A glutamate exposed on a helix stands out in this site on the target, an HPt domain-containing protein from Eggerthellaceae. The binder, a nanobody, gathers its CDR2 loop around that acidic side chain. All structures here are computed, and each outcome is a prediction of how binding shifts, with nothing measured.

Target sequence: MDHRLQQLETLGIDVETTLKRFCGDADLLMSMLAVLIQEDVLEQLPEALRAKDYRAAESIAHAVKGTAANLGLASLSAQCDALAQAIRTNQLHDAESLASTALASYRTVRAHIAALS

Starting nanobody: EVQLLESGGGEVQPGGSLRLSCAASGFTFSDYYMSWYRQAPGKQREWVSTISPRKKAVYAESVKGRFTISRDNAKNTLYLQMSSLRAEDTAVYYCAAVKMSRRFDPITFYWGQGTLVTVKP

The predicted pose of the binder on its target:
Amino acid sequence: MDHRLQQLETLGIDVETTLKRFCGDADLLMSMLAVLIQEDVLEQLPEALRAKDYRAAESIAHAVKGTAANLGLASLSAQCDALAQAIRTNQLHDAESLASTALASYRTVRAHIAALS
Amino acid sequence: EVQLLESGGGEVQPGGSLRLSCAASGFTFSDYYMSWYRQAPGKQREWVSTISPRKKAVYAESVKGRFTISRDNAKNTLYLQMSSLRAEDTAVYYCAAVKMSRRFDPITFYWGQGTLVTVKP
């Protein structure tokens, strides 16, 4: 068993299902997780919200939602989805709280993935 | 039809350099994660490097500092600049394009035919 994969389960990744999606290629899965944290896209979110650029904020959330879902980061994906939906339906007072939740989740994932390298 | 065509392989002395290219067609190159893999005779295929659509790159530990992956999205071409080559780098090198699937589908891989790199003893 790849010890790196065992450590991903502490992040709440269903490793068995996610690895199956990656056709058993653990190195590819790990490389995609590493790319996610190096791109650091969700860290663009605070500035977008400060500038009230809700189109950018929605685009950021939507991009991370998709990537996170593919990588088995179900909680982060759901949080980004909720944020994108709040913006899309003009519930902007909720958007800042949802963004804070998504950022906290992302930063925990980032720290964990960085420690695996 | 999807095609990935590697080139640039050859023989090189230890410490030497080579640049591999992978020409892509039949898909929207700028949307794909691109990777290099290699396979030495009698060994399992080994991941080398991945570069995202936004040009963020990650590397296997065995090649960090010696290999550089890059992409030219306008030319639909992936590159691997290899330097400080060692005998253990001898392998057939494969380009791969990876399309992330919807949640319930396996990831789609497209593979090239490979190009041989031989680092002389």

Numbering runs sequentially along each chain, with no antibody scheme, making the target's glutamate Glu39. All substitutions are in the binder.

The first design is S52T, at a CDR2 serine that hydrogen-bonds to the target's Glu39. Predicted affinity is far lower. No reliable pose emerges, so it is only a guess that the extra methyl crowds this polar contact.

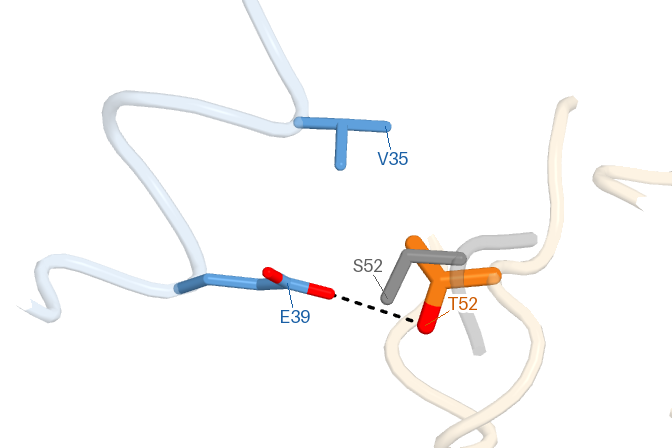
S52T is shown with the old side chain in gray, the new one in orange and target residues Val35 and Glu39 in blue. Dashes in these pictures mark polar contacts in a single prediction; only those that persist from model to model count as bonds in the text.

Y33R replaces a CDR1 tyrosine lying against the target's Met32 and Val35. It is predicted to be very harmful. The binding mode is uncertain, but a charge plausibly suits this nonpolar patch much less than a ring does.

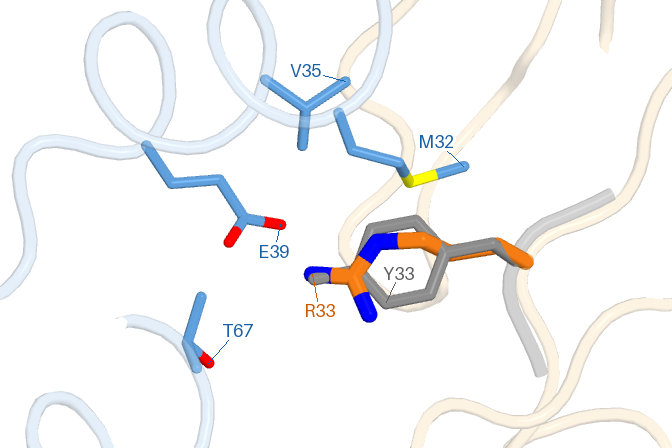
Y33R is shown with target residues Met32, Val35, Glu39 and Thr67.

I107H alters a CDR3 isoleucine that rests on the target's Arg21 and Phe22 and shares a backbone-to-backbone hydrogen bond with that arginine. Predicted affinity falls far below that of the start, which remains the incumbent. The variant cannot be placed with confidence; histidine may be too polar here.

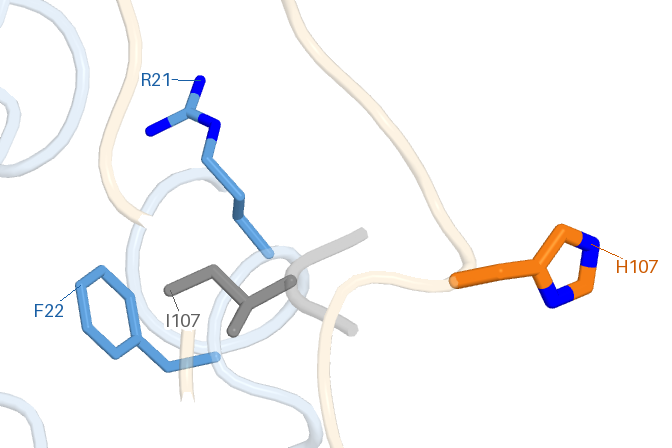
I107H is laid onto the earlier pose, beside target residues Arg21 and Phe22.

R102D reverses the charge of a CDR3 residue with no consistent target contact. Predicted affinity is higher, and this design becomes the incumbent. The aspartate only grazes the target's Gly66. Binder residues Met100 and Phe104 gain contact with target Phe22 and Arg21, respectively, while binder Arg54 loses its salt bridge to target Glu39 and binder Val98 leaves target Leu28. The benefit may be indirect, through removing the arginine or resettling the loop.

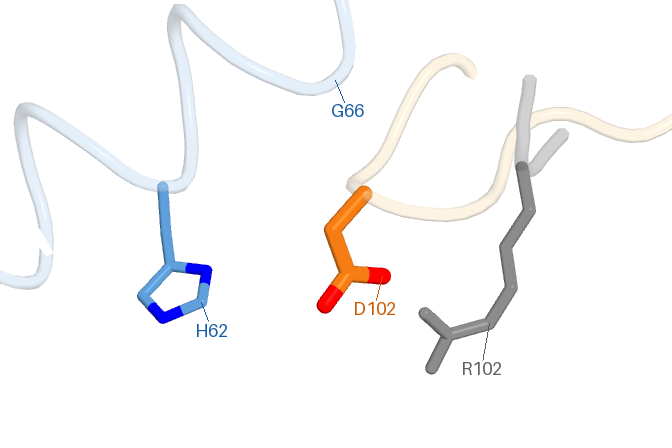
R102D is shown near target residues His62 and Gly66, with the old binder laid onto the new pose.

Y33G removes the ring that covers the target's Met32 and Val35 and, in the incumbent, hydrogen-bonds to Glu39. The result is a much lower predicted affinity. Glycine makes no lasting contact, and binder Phe104 comes away from target Arg21. Together with Y33R, this suggests that the patch needs the tyrosine's broad surface.

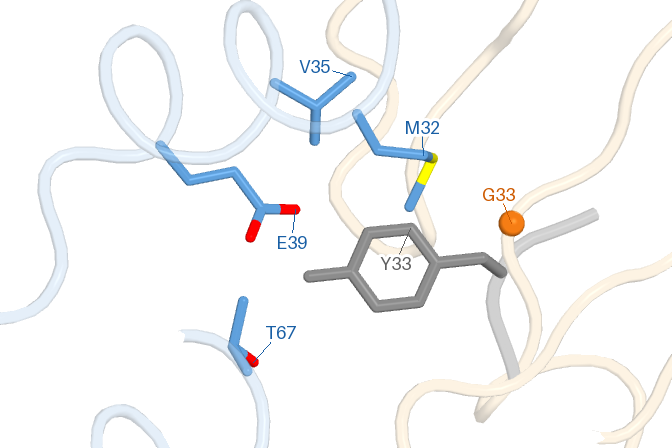
Y33G is shown with target residues Met32, Val35, Glu39 and Thr67.

F104Y adds a hydroxyl to a CDR3 ring touching the target's Arg21 and Asn70. The substitution is predicted to be harmless, but brings no gain and is not kept. Tyrosine meets target Arg21 and Ala69 and forms a backbone hydrogen bond with the former. The binder's Arg54 salt bridge returns as its Met100 leaves target Phe22, so gains and losses may cancel.

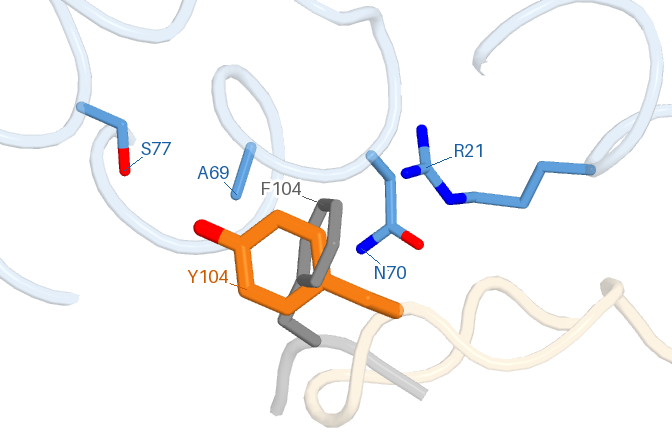
F104Y is shown with target residues Arg21, Ala69 and Asn70.

R54Y exchanges a CDR2 arginine that leans on the target's Glu39. Predicted affinity is about the same, and the incumbent stands. The ring contacts target Glu39 and Val41, suggesting that packing can serve here without a positive charge.

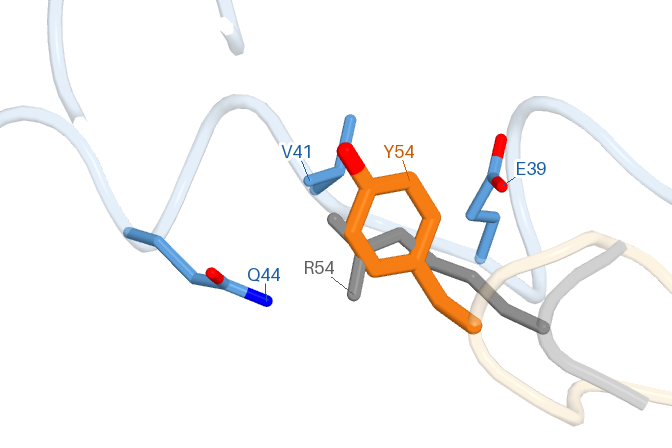
R54Y is shown with target residues Glu39, Val41 and Gln44.

I107A shortens the isoleucine, which in this incumbent only brushes the target's Arg21. This is predicted to be harmful. Alanine nevertheless makes the backbone hydrogen bond with target Arg21 and touches Phe22, so the contacts do not explain the loss. The larger side chain may help shape CDR3.

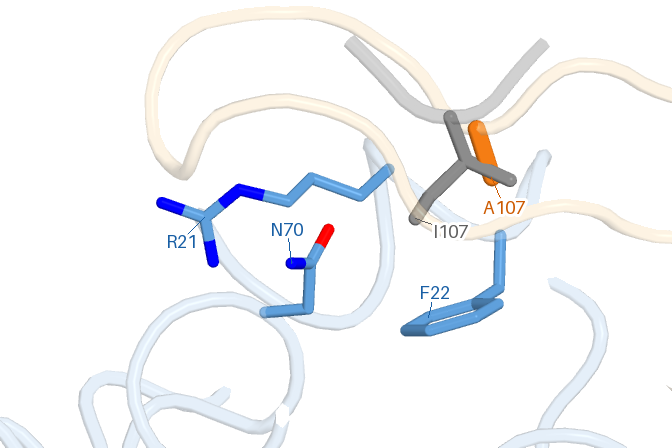
I107A is shown with target residues Arg21, Phe22 and Asn70.

D105W puts a large ring in place of a CDR3 aspartate that scarcely reaches the target's Arg21. Predicted affinity holds level, and the aspartate stays. Tryptophan is just as peripheral, which probably explains the tolerance. Elsewhere, the binder's Arg54 regains its salt bridge and its Met100 loses target Met32.

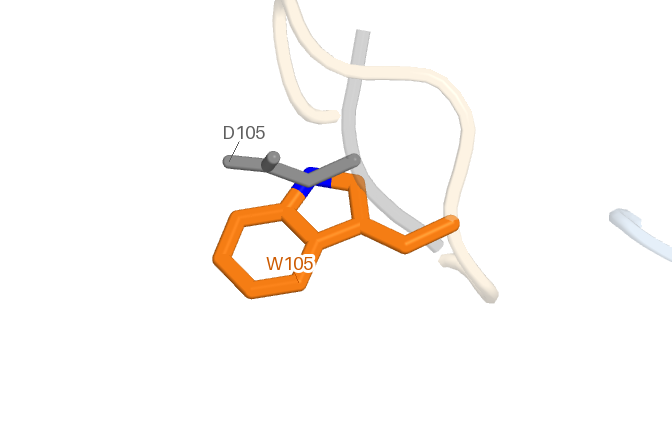
D105W is shown with no target residue near enough to draw.

K56T replaces a CDR2 lysine lying along the target's Gln38 and Glu39. It is predicted to be helpful, making R102D+K56T the incumbent. Threonine keeps those contacts, reaches target Val35 and hydrogen-bonds to Glu39. The binder's Arg54 salt bridge returns, and its Ala57 backbone bonds to target Gln38. A short side chain with both a hydroxyl and a methyl probably fits this partly polar helix face more closely.

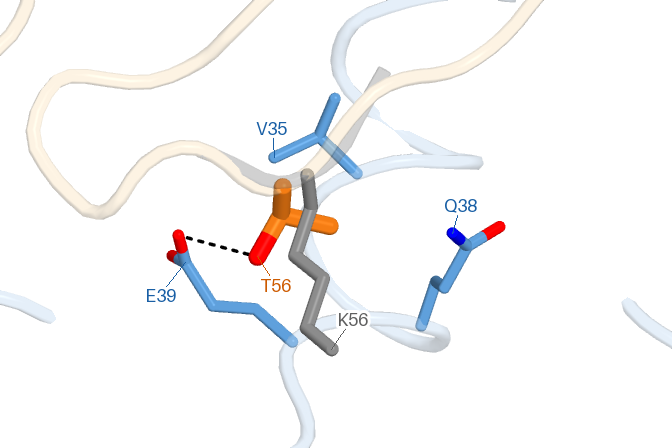
K56T is shown with target residues Val35, Gln38 and Glu39.

I107W enlarges the side chain now resting on the target's Arg21 and Phe22. Predicted affinity is lower than the incumbent's. Tryptophan retains both neighbors, adds target Cys23 and hydrogen-bonds to the Arg21 backbone. The added contact does not account for the outcome; accommodating the bulk may strain the loop.

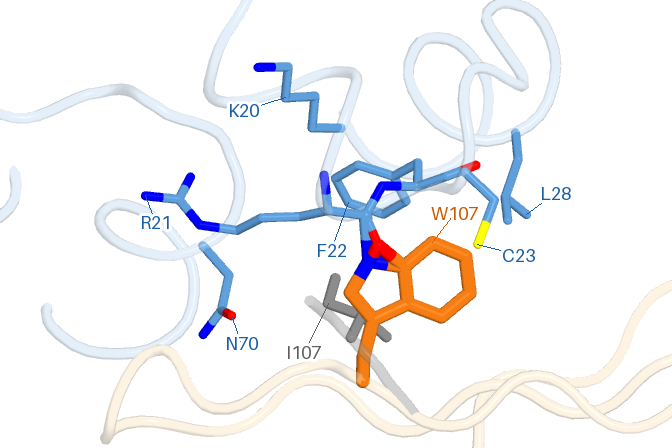
I107W is shown with target residues including Arg21, Phe22 and Cys23.

F109R swaps a CDR3 phenylalanine in contact with the target's Leu28 for a charged residue. Predicted affinity is higher, and the incumbent becomes R102D+K56T+F109R. Arginine forms a salt bridge with Asp25 in a target loop. That pairing apparently outweighs the loss of the ring's packing and of binder Met100's contact with target Leu71.

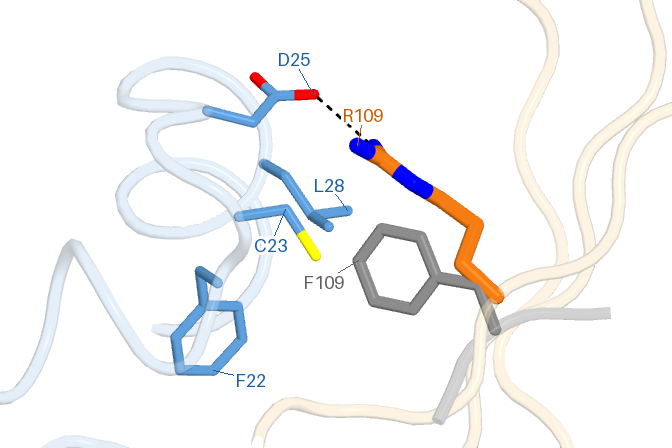
F109R is shown with target residues Phe22, Cys23, Asp25 and Leu28.

M100F changes the CDR3 methionine that sits against the target's Met32 and Asn70. It is predicted to be neutral and is not carried forward. The ring also reaches target Phe22 and Thr67, but the wider contact brings no evident advantage.

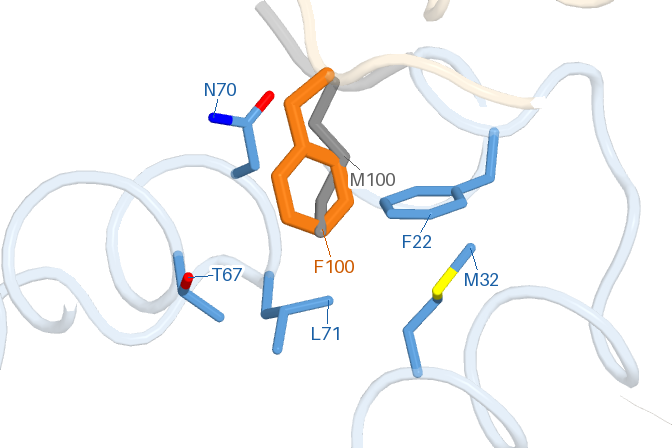
M100F is shown with target residues Phe22, Met32, Thr67 and Asn70.

D102I replaces the aspartate that skims the target's Gly66. Predicted affinity is essentially unchanged, so the incumbent holds. Isoleucine makes a backbone hydrogen bond to target Asn70. Since a nonpolar residue does as well, the earlier gain here probably owes more to losing arginine than to adding negative charge.

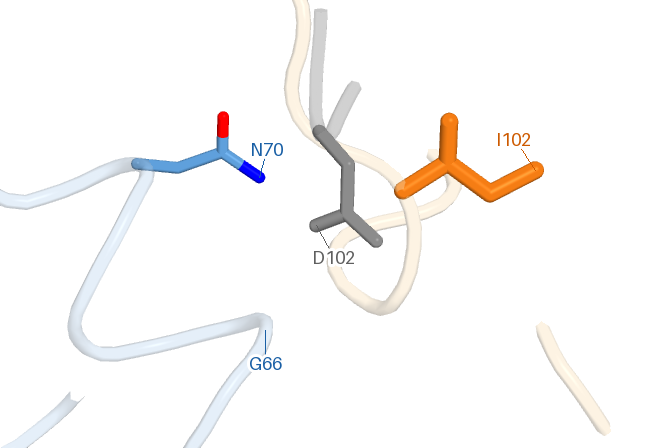
D102I is shown with target residues Gly66 and Asn70.

M100L puts a branched side chain where methionine meets the target's Met32 and Asn70. The substitution is predicted to be harmless, without displacing the incumbent. Leucine keeps both contacts and adds target Phe22. The position seems to accept sizeable hydrophobic residues of varied shape.

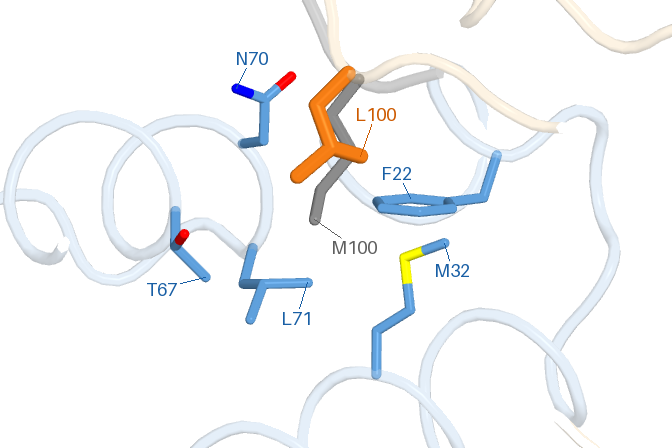
M100L is shown with target residues Phe22, Met32, Thr67 and Asn70.

V58W enlarges a CDR2 valine nestled against the target's Ser31, Ala34 and Val35. Predicted affinity is sharply lower. Tryptophan lies farther along the helix, on target Val35, Gln38 and Glu39. The binder's Tyr37 and Thr50 lose their respective hydrogen bonds to target Asp25 and Ser31, and its Trp47 leaves target Asp27. The ring probably levers this face out of place, and new contacts from binder Thr50 to target Val35 and binder Arg109 to target Cys23 do not compensate.

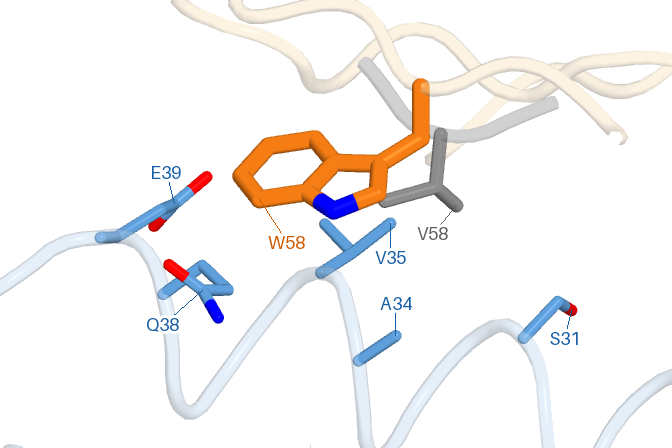
V58W is shown with target residues Ser31, Ala34, Val35, Gln38 and Glu39.

I107D introduces an acid where isoleucine touches the target's Arg21 and Phe22 and pairs with the Arg21 backbone. It is predicted to be harmful. Aspartate holds no stable contact, even with that arginine, although binder Met100 and Arg109 gain packing against target Leu71 and Asp25, respectively. Taken with histidine, alanine and tryptophan, this suggests a preference for a medium-sized aliphatic side chain.

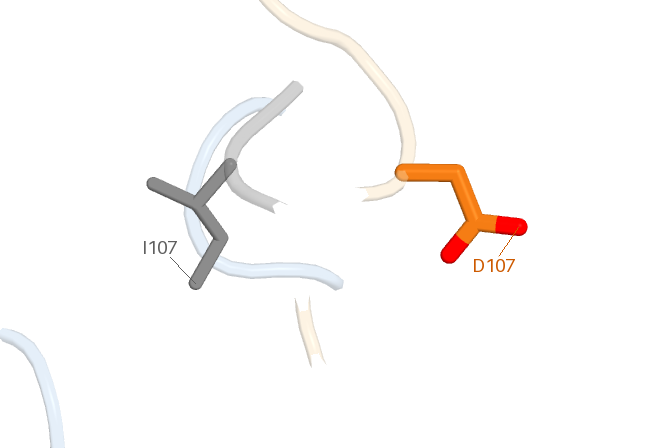
I107D is shown with the old binder laid onto the new pose and no target residue near enough to draw.

The best design overall is K56T+R102D+F109R, with a confidently modelled interface and far higher predicted affinity than the start.

Its sequence: EVQLLESGGGEVQPGGSLRLSCAASGFTFSDYYMSWYRQAPGKQREWVSTISPRKTAVYAESVKGRFTISRDNAKNTLYLQMSSLRAEDTAVYYCAAVKMSDRFDPITRYWGQGTLVTVKP

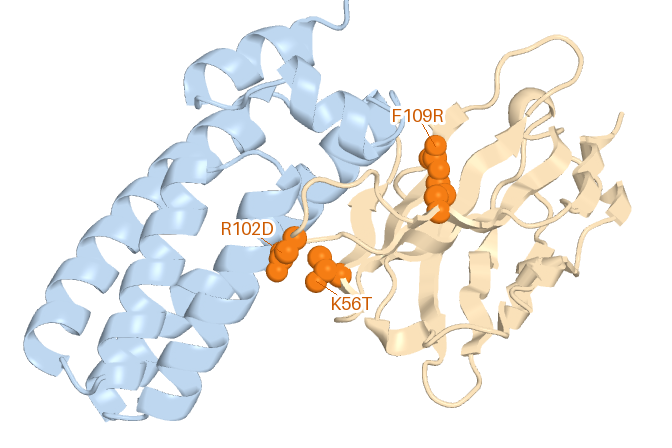
The whole complex is shown with the target in pale blue, the binder in pale orange and the side chains of K56T+R102D+F109R as orange spheres.

The predictions favor a binder that offers the target's Glu39 compact hydroxyl side chains, specifically Ser52 and Thr56, with either arginine or tyrosine at position 54. Along the same helix, they favor the binder's aromatic Tyr33 over target Met32 and Val35, and a small nonpolar Val58 that leaves its Tyr37, Trp47 and Thr50 seated. In CDR3, they favor Arg109 opposite target Asp25, aliphatic Ile107 beside target Arg21 and Phe22, and a sizeable hydrophobic residue at 100.

Binder positions 104 and 105 tolerate the substitutions tried, while 102 fares better with aspartate or isoleucine than with arginine. The changes to avoid, on these predictions, are branching at 52, removing the ring at 33, adding a bulky ring at 58, and making 107 tiny, oversized or polar, even when the substitution adds contacts.